Tuning a minibinder against ribosomal RNA small subunit methyltransferase G

A patch of alanine, proline and valine is awkward to grip: its short side chains offer only shallow hydrophobic relief, and the polar groups around it are already well served by water. Such a patch is the site here, on ribosomal RNA small subunit methyltransferase G from Pseudomonadota. The binder is a helical miniprotein of 78 residues.

Target sequence: MNAREAARPPRDAPVRNAPGTTPVYRTGRDGSVRVSDRPFSRAALARHTVRMTVDITALRPVLDAGLQQLSLDPALAEPLLDYLALLQRWNATYNLTAIRDPHEMLVKHLLDSLAMQPYVAGLTSLADLGTGPGLPGIPLAIATPGLRVTLVESNGKKARFLREAVRQLRLNEVTVAETRIEAFQPETPFAAITARALATLPQILALGGHLLAADGHLLAMKGVVPDDEIAALPPGWQVQAIHRLQVPGLSAERHLLDIARSRA

Starting binder sequence: MKSPREQFREALREAREVYKRMKETGVSEELEKEFMELYRKAGRVYLKSLNDPEIKKLLMEMDKLYREVKELKRKQNQ

A model of the two together, with the target as the first chain:
Amino acid sequence: MNAREAARPPRDAPVRNAPGTTPVYRTGRDGSVRVSDRPFSRAALARHTVRMTVDITALRPVLDAGLQQLSLDPALAEPLLDYLALLQRWNATYNLTAIRDPHEMLVKHLLDSLAMQPYVAGLTSLADLGTGPGLPGIPLAIATPGLRVTLVESNGKKARFLREAVRQLRLNEVTVAETRIEAFQPETPFAAITARALATLPQILALGGHLLAADGHLLAMKGVVPDDEIAALPPGWQVQAIHRLQVPGLSAERHLLDIARSRA
Amino acid sequence: MKSPREQFREALREAREVYKRMKETGVSEELEKEFMELYRKAGRVYLKSLNDPEIKKLLMEMDKLYREVKELKRKQNQ
Repeated sequence: MNAREAARPPRDAPVRNAPGTTPVYRTGRDGSVRVSDRPFSRAALARHTVRMTVDITALRPVLDAGLQQLSLDPALAEPLLDYLALLQRWNATYNLTAIRDPHEMLVKHLLDSLAMQPYVAGLTSLADLGTGPGLPGIPLAIATPGLRVTLVESNGKKARFLREAVRQLRLNEVTVAETRIEAFQPETPFAAITARALATLPQILALGGHLLAADGHLLAMKGVVPDDEIAALPPGWQVQAIHRLQVPGLSAERHLLDIARSRA
Repeated sequence: MKSPREQFREALREAREVYKRMKETGVSEELEKEFMELYRKAGRVYLKSLNDPEIKKLLMEMDKLYREVKELKRKQNQ
């Protein structure tokens, strides 16, 4: 929940609420009635208990193992953990991601993003379309010195988080573009654009194809190979490659689709 | 066959033995490499066992041990 952390004199305090009549529980103290919610089942209790046992810094050996499996520099672990900790902190107020378990954030956000790193390693520039809390763009920027990354996000709360993350992590080659994708007009086209869970391949190209250099590539992350979306690609675009990705700790299929303009 | 819990406990036990040797003989490059191999082995077991509460507790013990190794190395370099 990332709302207004800085903007609140109060609140706190929400105030106002379900029944929403007299105050319904909001200060720091008297353990009384905040709780209309009591564990009614062993599953709910077990989930609560597990969630309270490990913090982000204890994930270092897990991240080290994941980086090793991806053949990435172990020195990346500290800045990547700093990003994850910042995301977790802001997510409490801003609801930047539905994944709240730190272990799942490590696998489903961080390691998932890094699995495509080899495919951006030689690029000069990348635009991350609809980047949300910076995924995959921030992990890729951390892991790929020399790559200029632009984080395209129209939501003001998410853009505020992105600016703070760039500042705190000292990501000097990262820019935040707070705009709709279709309205974005950079001075220089990008070597690649990427999108994760944004839209179908044809929709991504309709929104952001104008951002690509003539020889630029869309690098789209998908679970299963999306045969219907590939078949619907607009004229002038074709699949150059489909890479099966191995994400440490994730058994689900992941693919990176490499799409570029057809050559005449 | 060894369960993930047994694999993690074994890695942690061996890492504690390496730490004990570091305390007795100083942190050498060889001992640090040996510790980090066990540390990463534990991380791999964790990745296969995501959400096992016992393995999450063992991870906290490995993290504590890692911090102790780093502190020992820091004092050695003063």

Every structure and every effect on binding described here comes from computation, with no experiment behind it. Each mutant is made from the best design so far, the incumbent, and compared with it.

At the start, the binder's second and third helices lie against a target helix bearing Ala58, Pro61, Val62 and Ala65. They also reach the target's His103 and a loop containing Pro248 and Gly249.

The first mutation is Leu47 to Met, in the binder's second helix, and what it does, basically, is reduce predicted binding. Leucine nestles among the target's Val62, Ala65, Pro248 and Gly249, whereas the mutant cannot be placed reliably on the target. Flexible methionine may fill this space between helix and loop less snugly. Leu47 stays.

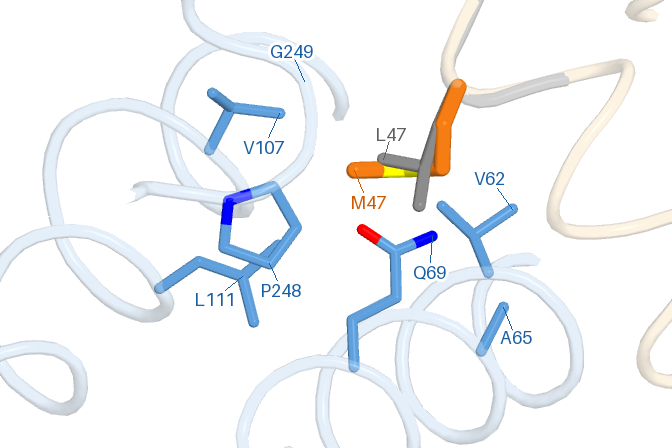
Leu47 to Met laid onto the incumbent's pose, with the old side chain gray, the new one orange, and target residues including Val62, Ala65, Pro248 and Gly249 blue. Each close-up shows one of several predicted models, with close polar atoms joined by dashes; a bond that most other predictions lack is treated as absent in the text.

With Gly43 to Ala introduced in the same helix, the binder's predicted affinity rises. Glycine only grazes the target's Pro61, Val62 and Ala65, while alanine rests against Pro61 and Val62. The added methyl group probably fills a small gap, and alanine also favors a helix.

The binder shifts as well. Its Tyr39 and the backbone of its Leu47 gain hydrogen bonds to the target backbone at Ala58 and Gly249, respectively, and its Leu50 meets target Ser251. Hydrogen bonds from binder Arg44 to target Gln68 and from binder Arg67 to target Thr57 disappear. This mutant becomes the incumbent.

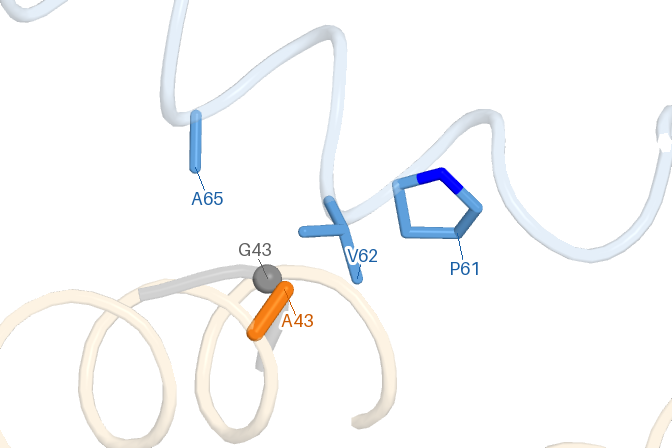
Gly43 to Ala, beside target Pro61, Val62 and Ala65.

Taken alone, the Ala43 to Gln mutant is predicted to bind far less tightly than the incumbent. Alanine's close fit against target Pro61 and Val62 gives way to a model with no dependable binding arrangement. Glutamine is probably too long for the space, and its amide would find few partners there. Alanine is retained.

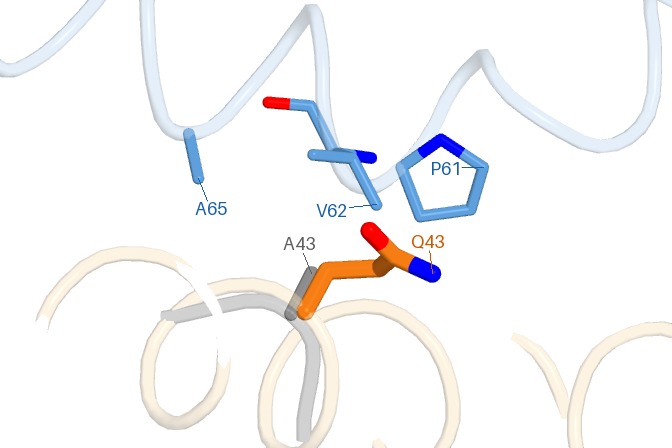
Ala43 to Gln laid onto the incumbent's pose, with target Pro61, Val62 and Ala65.

Lys56 to Arg, in the binder's third helix, weakens modelled binding to the target. Both side chains form a salt bridge with target Asp101, so the contacts do not explain the difference. Conserving a charge does not guarantee an equivalent residue, and Lys56 stays.

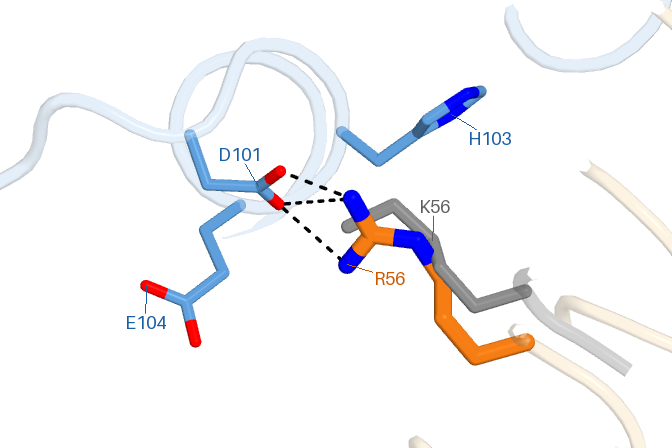
Lys56 to Arg, near target Asp101, His103 and Glu104.

Leu47 to Arg is likely a wash for predicted binding. The structure, however, is different: where leucine sits against target Val62, Ala65 and Pro248, the mutant adopts another pose, with arginine lying on target Tyr119 and hydrogen bonding to the backbone of Ala121. The tie is therefore no evidence that leucine's hydrophobic niche accepts a charge. The incumbent stands.

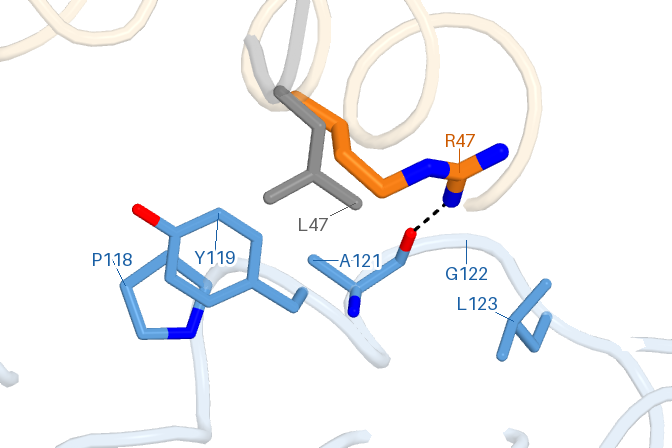
Leu47 to Arg, with the incumbent laid onto the mutant's pose near target Pro118, Tyr119 and Ala121.

What Ala43 to Ser does, in essence, is leave computed binding as it was. Serine touches target Pro61 and Val62 just as alanine does, and binder Leu50 picks up contacts with target Gly249 and Leu250. A hydroxyl seems tolerable here when the side chain stays small. With no clear gain, Ala43 remains.

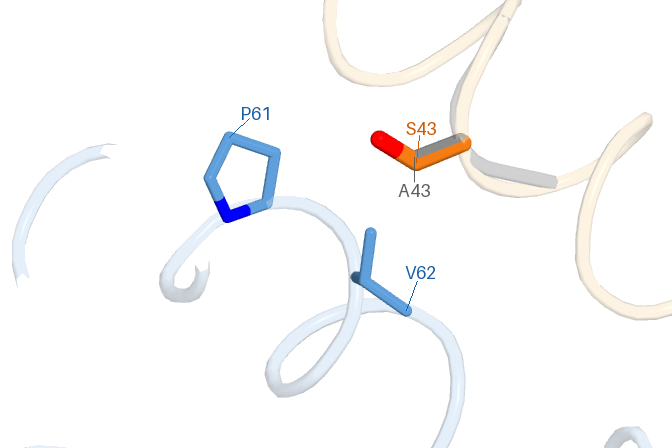
Ala43 to Ser, with the incumbent laid onto the mutant's pose beside target Pro61 and Val62.

With Leu47 to Ile in place, the binder's expected affinity falls. Isoleucine keeps the contacts with target Val62, Ala65 and Pro248, along with the backbone hydrogen bond to Gly249, so these offer no explanation. Branching next to the backbone may suit the helix or the niche less well. Leucine is kept.

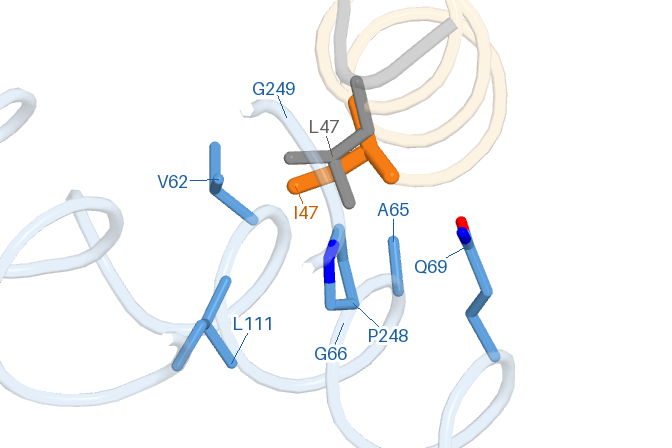
Leu47 to Ile, among target residues including Val62, Ala65, Pro248 and Gly249.

On its own, the Leu59 to Asn mutant is expected to bind far less tightly than the incumbent. Leucine, on the binder's third helix, lies against target Val62 and His103, and with asparagine no convincing complex emerges. A short, polar amide is presumably a poor cover for a valine side chain and a histidine ring. The mutation is dropped.

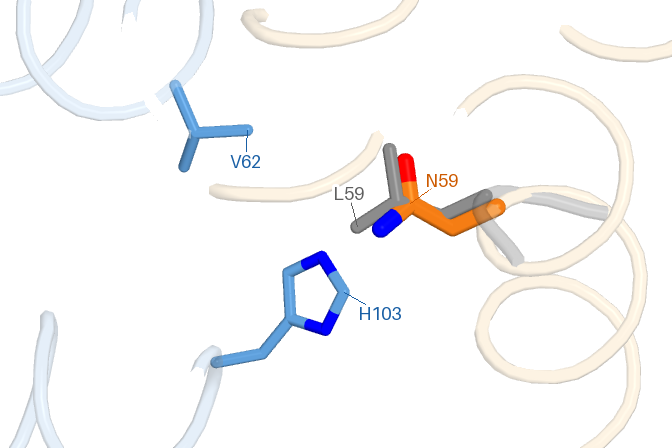
Leu59 to Asn laid onto the incumbent's pose, with target Val62 and His103.

Asp63 to Glu, one turn along the same binder helix, greatly strengthens predicted binding. Aspartate hydrogen bonds to target His103. Glutamate keeps that bond and also presses against His103 and target Ala58. The charge is unchanged, so the benefit plausibly comes from the extra methylene, which adds reach and a little nonpolar surface. Glu63 joins Ala43 in the incumbent.

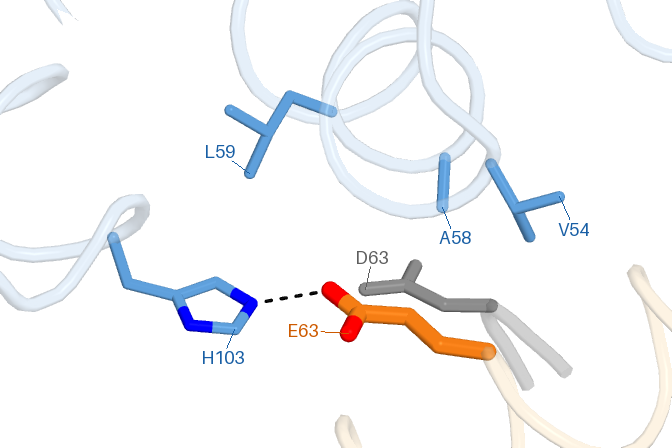
Asp63 to Glu, with target Val54, Ala58, Leu59 and His103.

Tyr46 to Phe, in the binder's second helix, is predicted to be a wash. Either ring rests on target Val62, which suggests that the tyrosine hydroxyl adds little in this pose. Tyr46 stays.

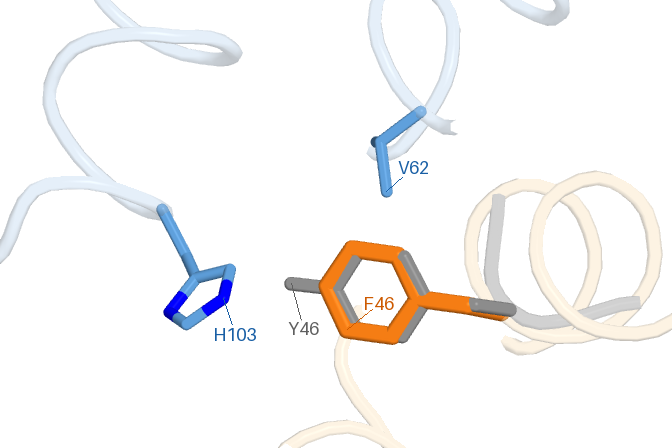
Tyr46 to Phe, beside target Val62 and His103.

What Ala43 to Ile does is sharply reduce modelled binding. Alanine fits against target Pro61 and Val62, but the isoleucine mutant finds no trustworthy placement. Since nonpolar isoleucine and polar glutamine both fare badly while serine is tolerated, size looks like the main constraint. Ala43 is kept.

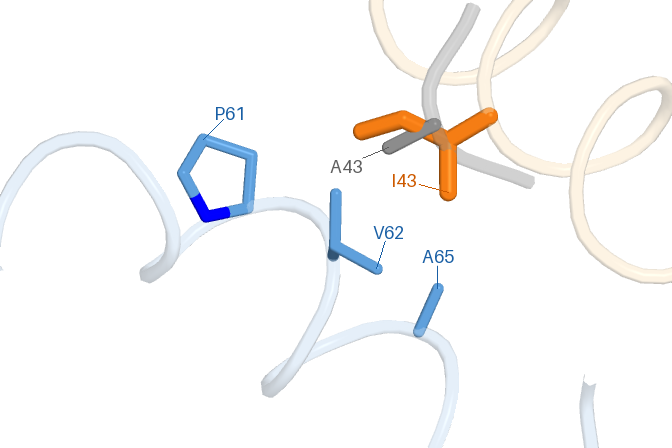
Ala43 to Ile, with target Pro61, Val62 and Ala65.

With Tyr46 to His introduced, the binder's computed affinity falls steeply. Tyrosine covers target Val62, whereas the mutant's position on the target is uncertain. Read alongside phenylalanine, this suggests that the spot needs a large hydrophobic ring, and that imidazole is too small or too polar. The incumbent is unchanged.

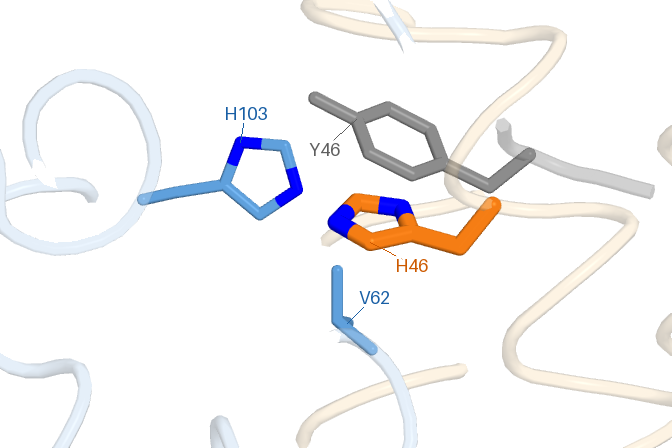
Tyr46 to His, beside target Val62 and His103.

Taken alone, the Leu59 to Met mutant may well bind less tightly than the incumbent, according to the prediction. In the incumbent, leucine leans on target Val62, while methionine only brushes Val62 and His103. Binder Lys56 also loses its salt bridge to target Asp101 and its contact with His103.

There are gains elsewhere: binder Arg40 meets target Pro61 and pairs with Asp64, and binder Arg44 touches target Ala65. These apparently do not compensate. As with asparagine, losing leucine's compact hydrophobic shape seems costly, and Leu59 stays.

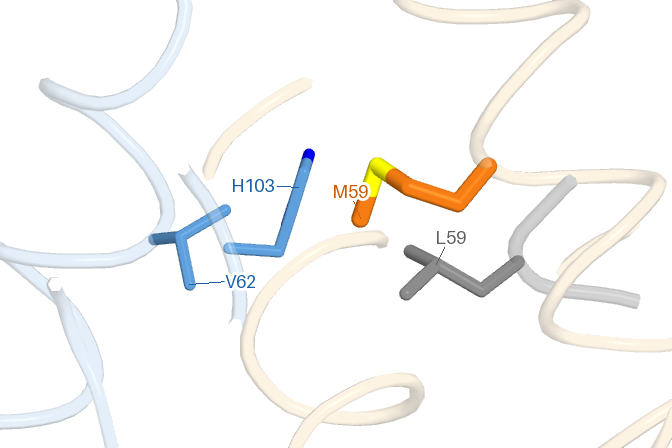
Leu59 to Met, with target Val62 and His103.

Tyr39 to Leu, in the binder's second helix, greatly strengthens computed binding. Tyrosine lies on target Pro61 and hydrogen bonds to the backbone of Ala58, while leucine keeps only the proline contact. Binder Arg40 now sits against target Asp64 in a salt bridge, and binder Arg44 regains its hydrogen bond to target Gln68, although binder Leu59 leaves target Val62. The smaller side chain may let the helix settle where its arginines reach their partners. This mutant becomes the incumbent.

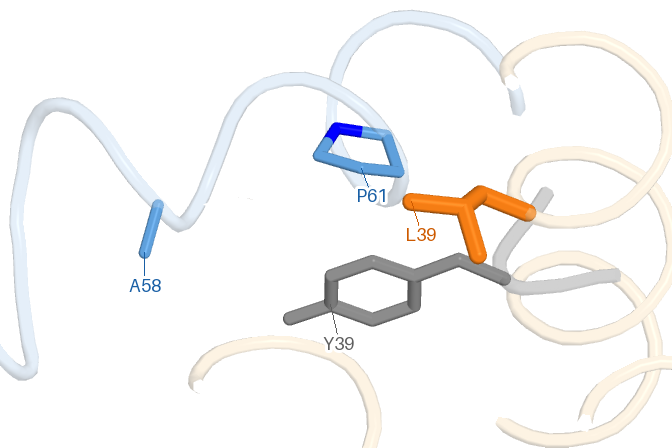
Tyr39 to Leu, with target Ala58 and Pro61.

The best design thus carries Tyr39 to Leu, Gly43 to Ala and Asp63 to Glu. It is predicted to bind far better than the starting design, and its interface is modelled with confidence.

Final binder sequence: MKSPREQFREALREAREVYKRMKETGVSEELEKEFMELLRKAARVYLKSLNDPEIKKLLMEMEKLYREVKELKRKQNQ

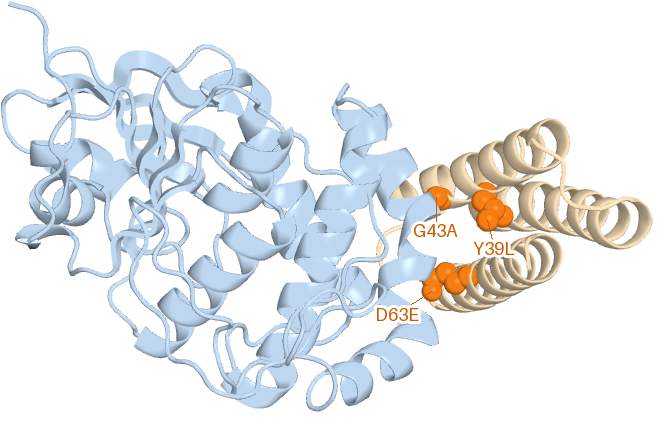
The whole final complex, with the target pale blue, the binder pale orange and the side chains that differ from the start as orange spheres.

Against this target, the predictions favor a closely fitted hydrophobic center. On the binder's second helix, that means leucine rather than tyrosine at 39 against target Pro61, and alanine or serine at 43 over Pro61 and Val62. Binder position 46 does best with tyrosine or phenylalanine on target Val62, and leucine at 47 links the target helix to the Pro248 loop. On the third helix, leucine is preferred at 59, where it ends up against target His103.

Around that center, the predictions favor polar side chains of suitable reach: glutamate at binder position 63 for target His103 and Ala58, and lysine at 56 for target Asp101. Binder Arg40 and Arg44 engage target Asp64 and Gln68, though neither is tested by mutation. The predictions argue against bulk or bare glycine at 43, histidine at 46 and asparagine at 59. They also disfavor several seemingly conservative swaps: methionine at 47 or 59, isoleucine at 47 and arginine at 56.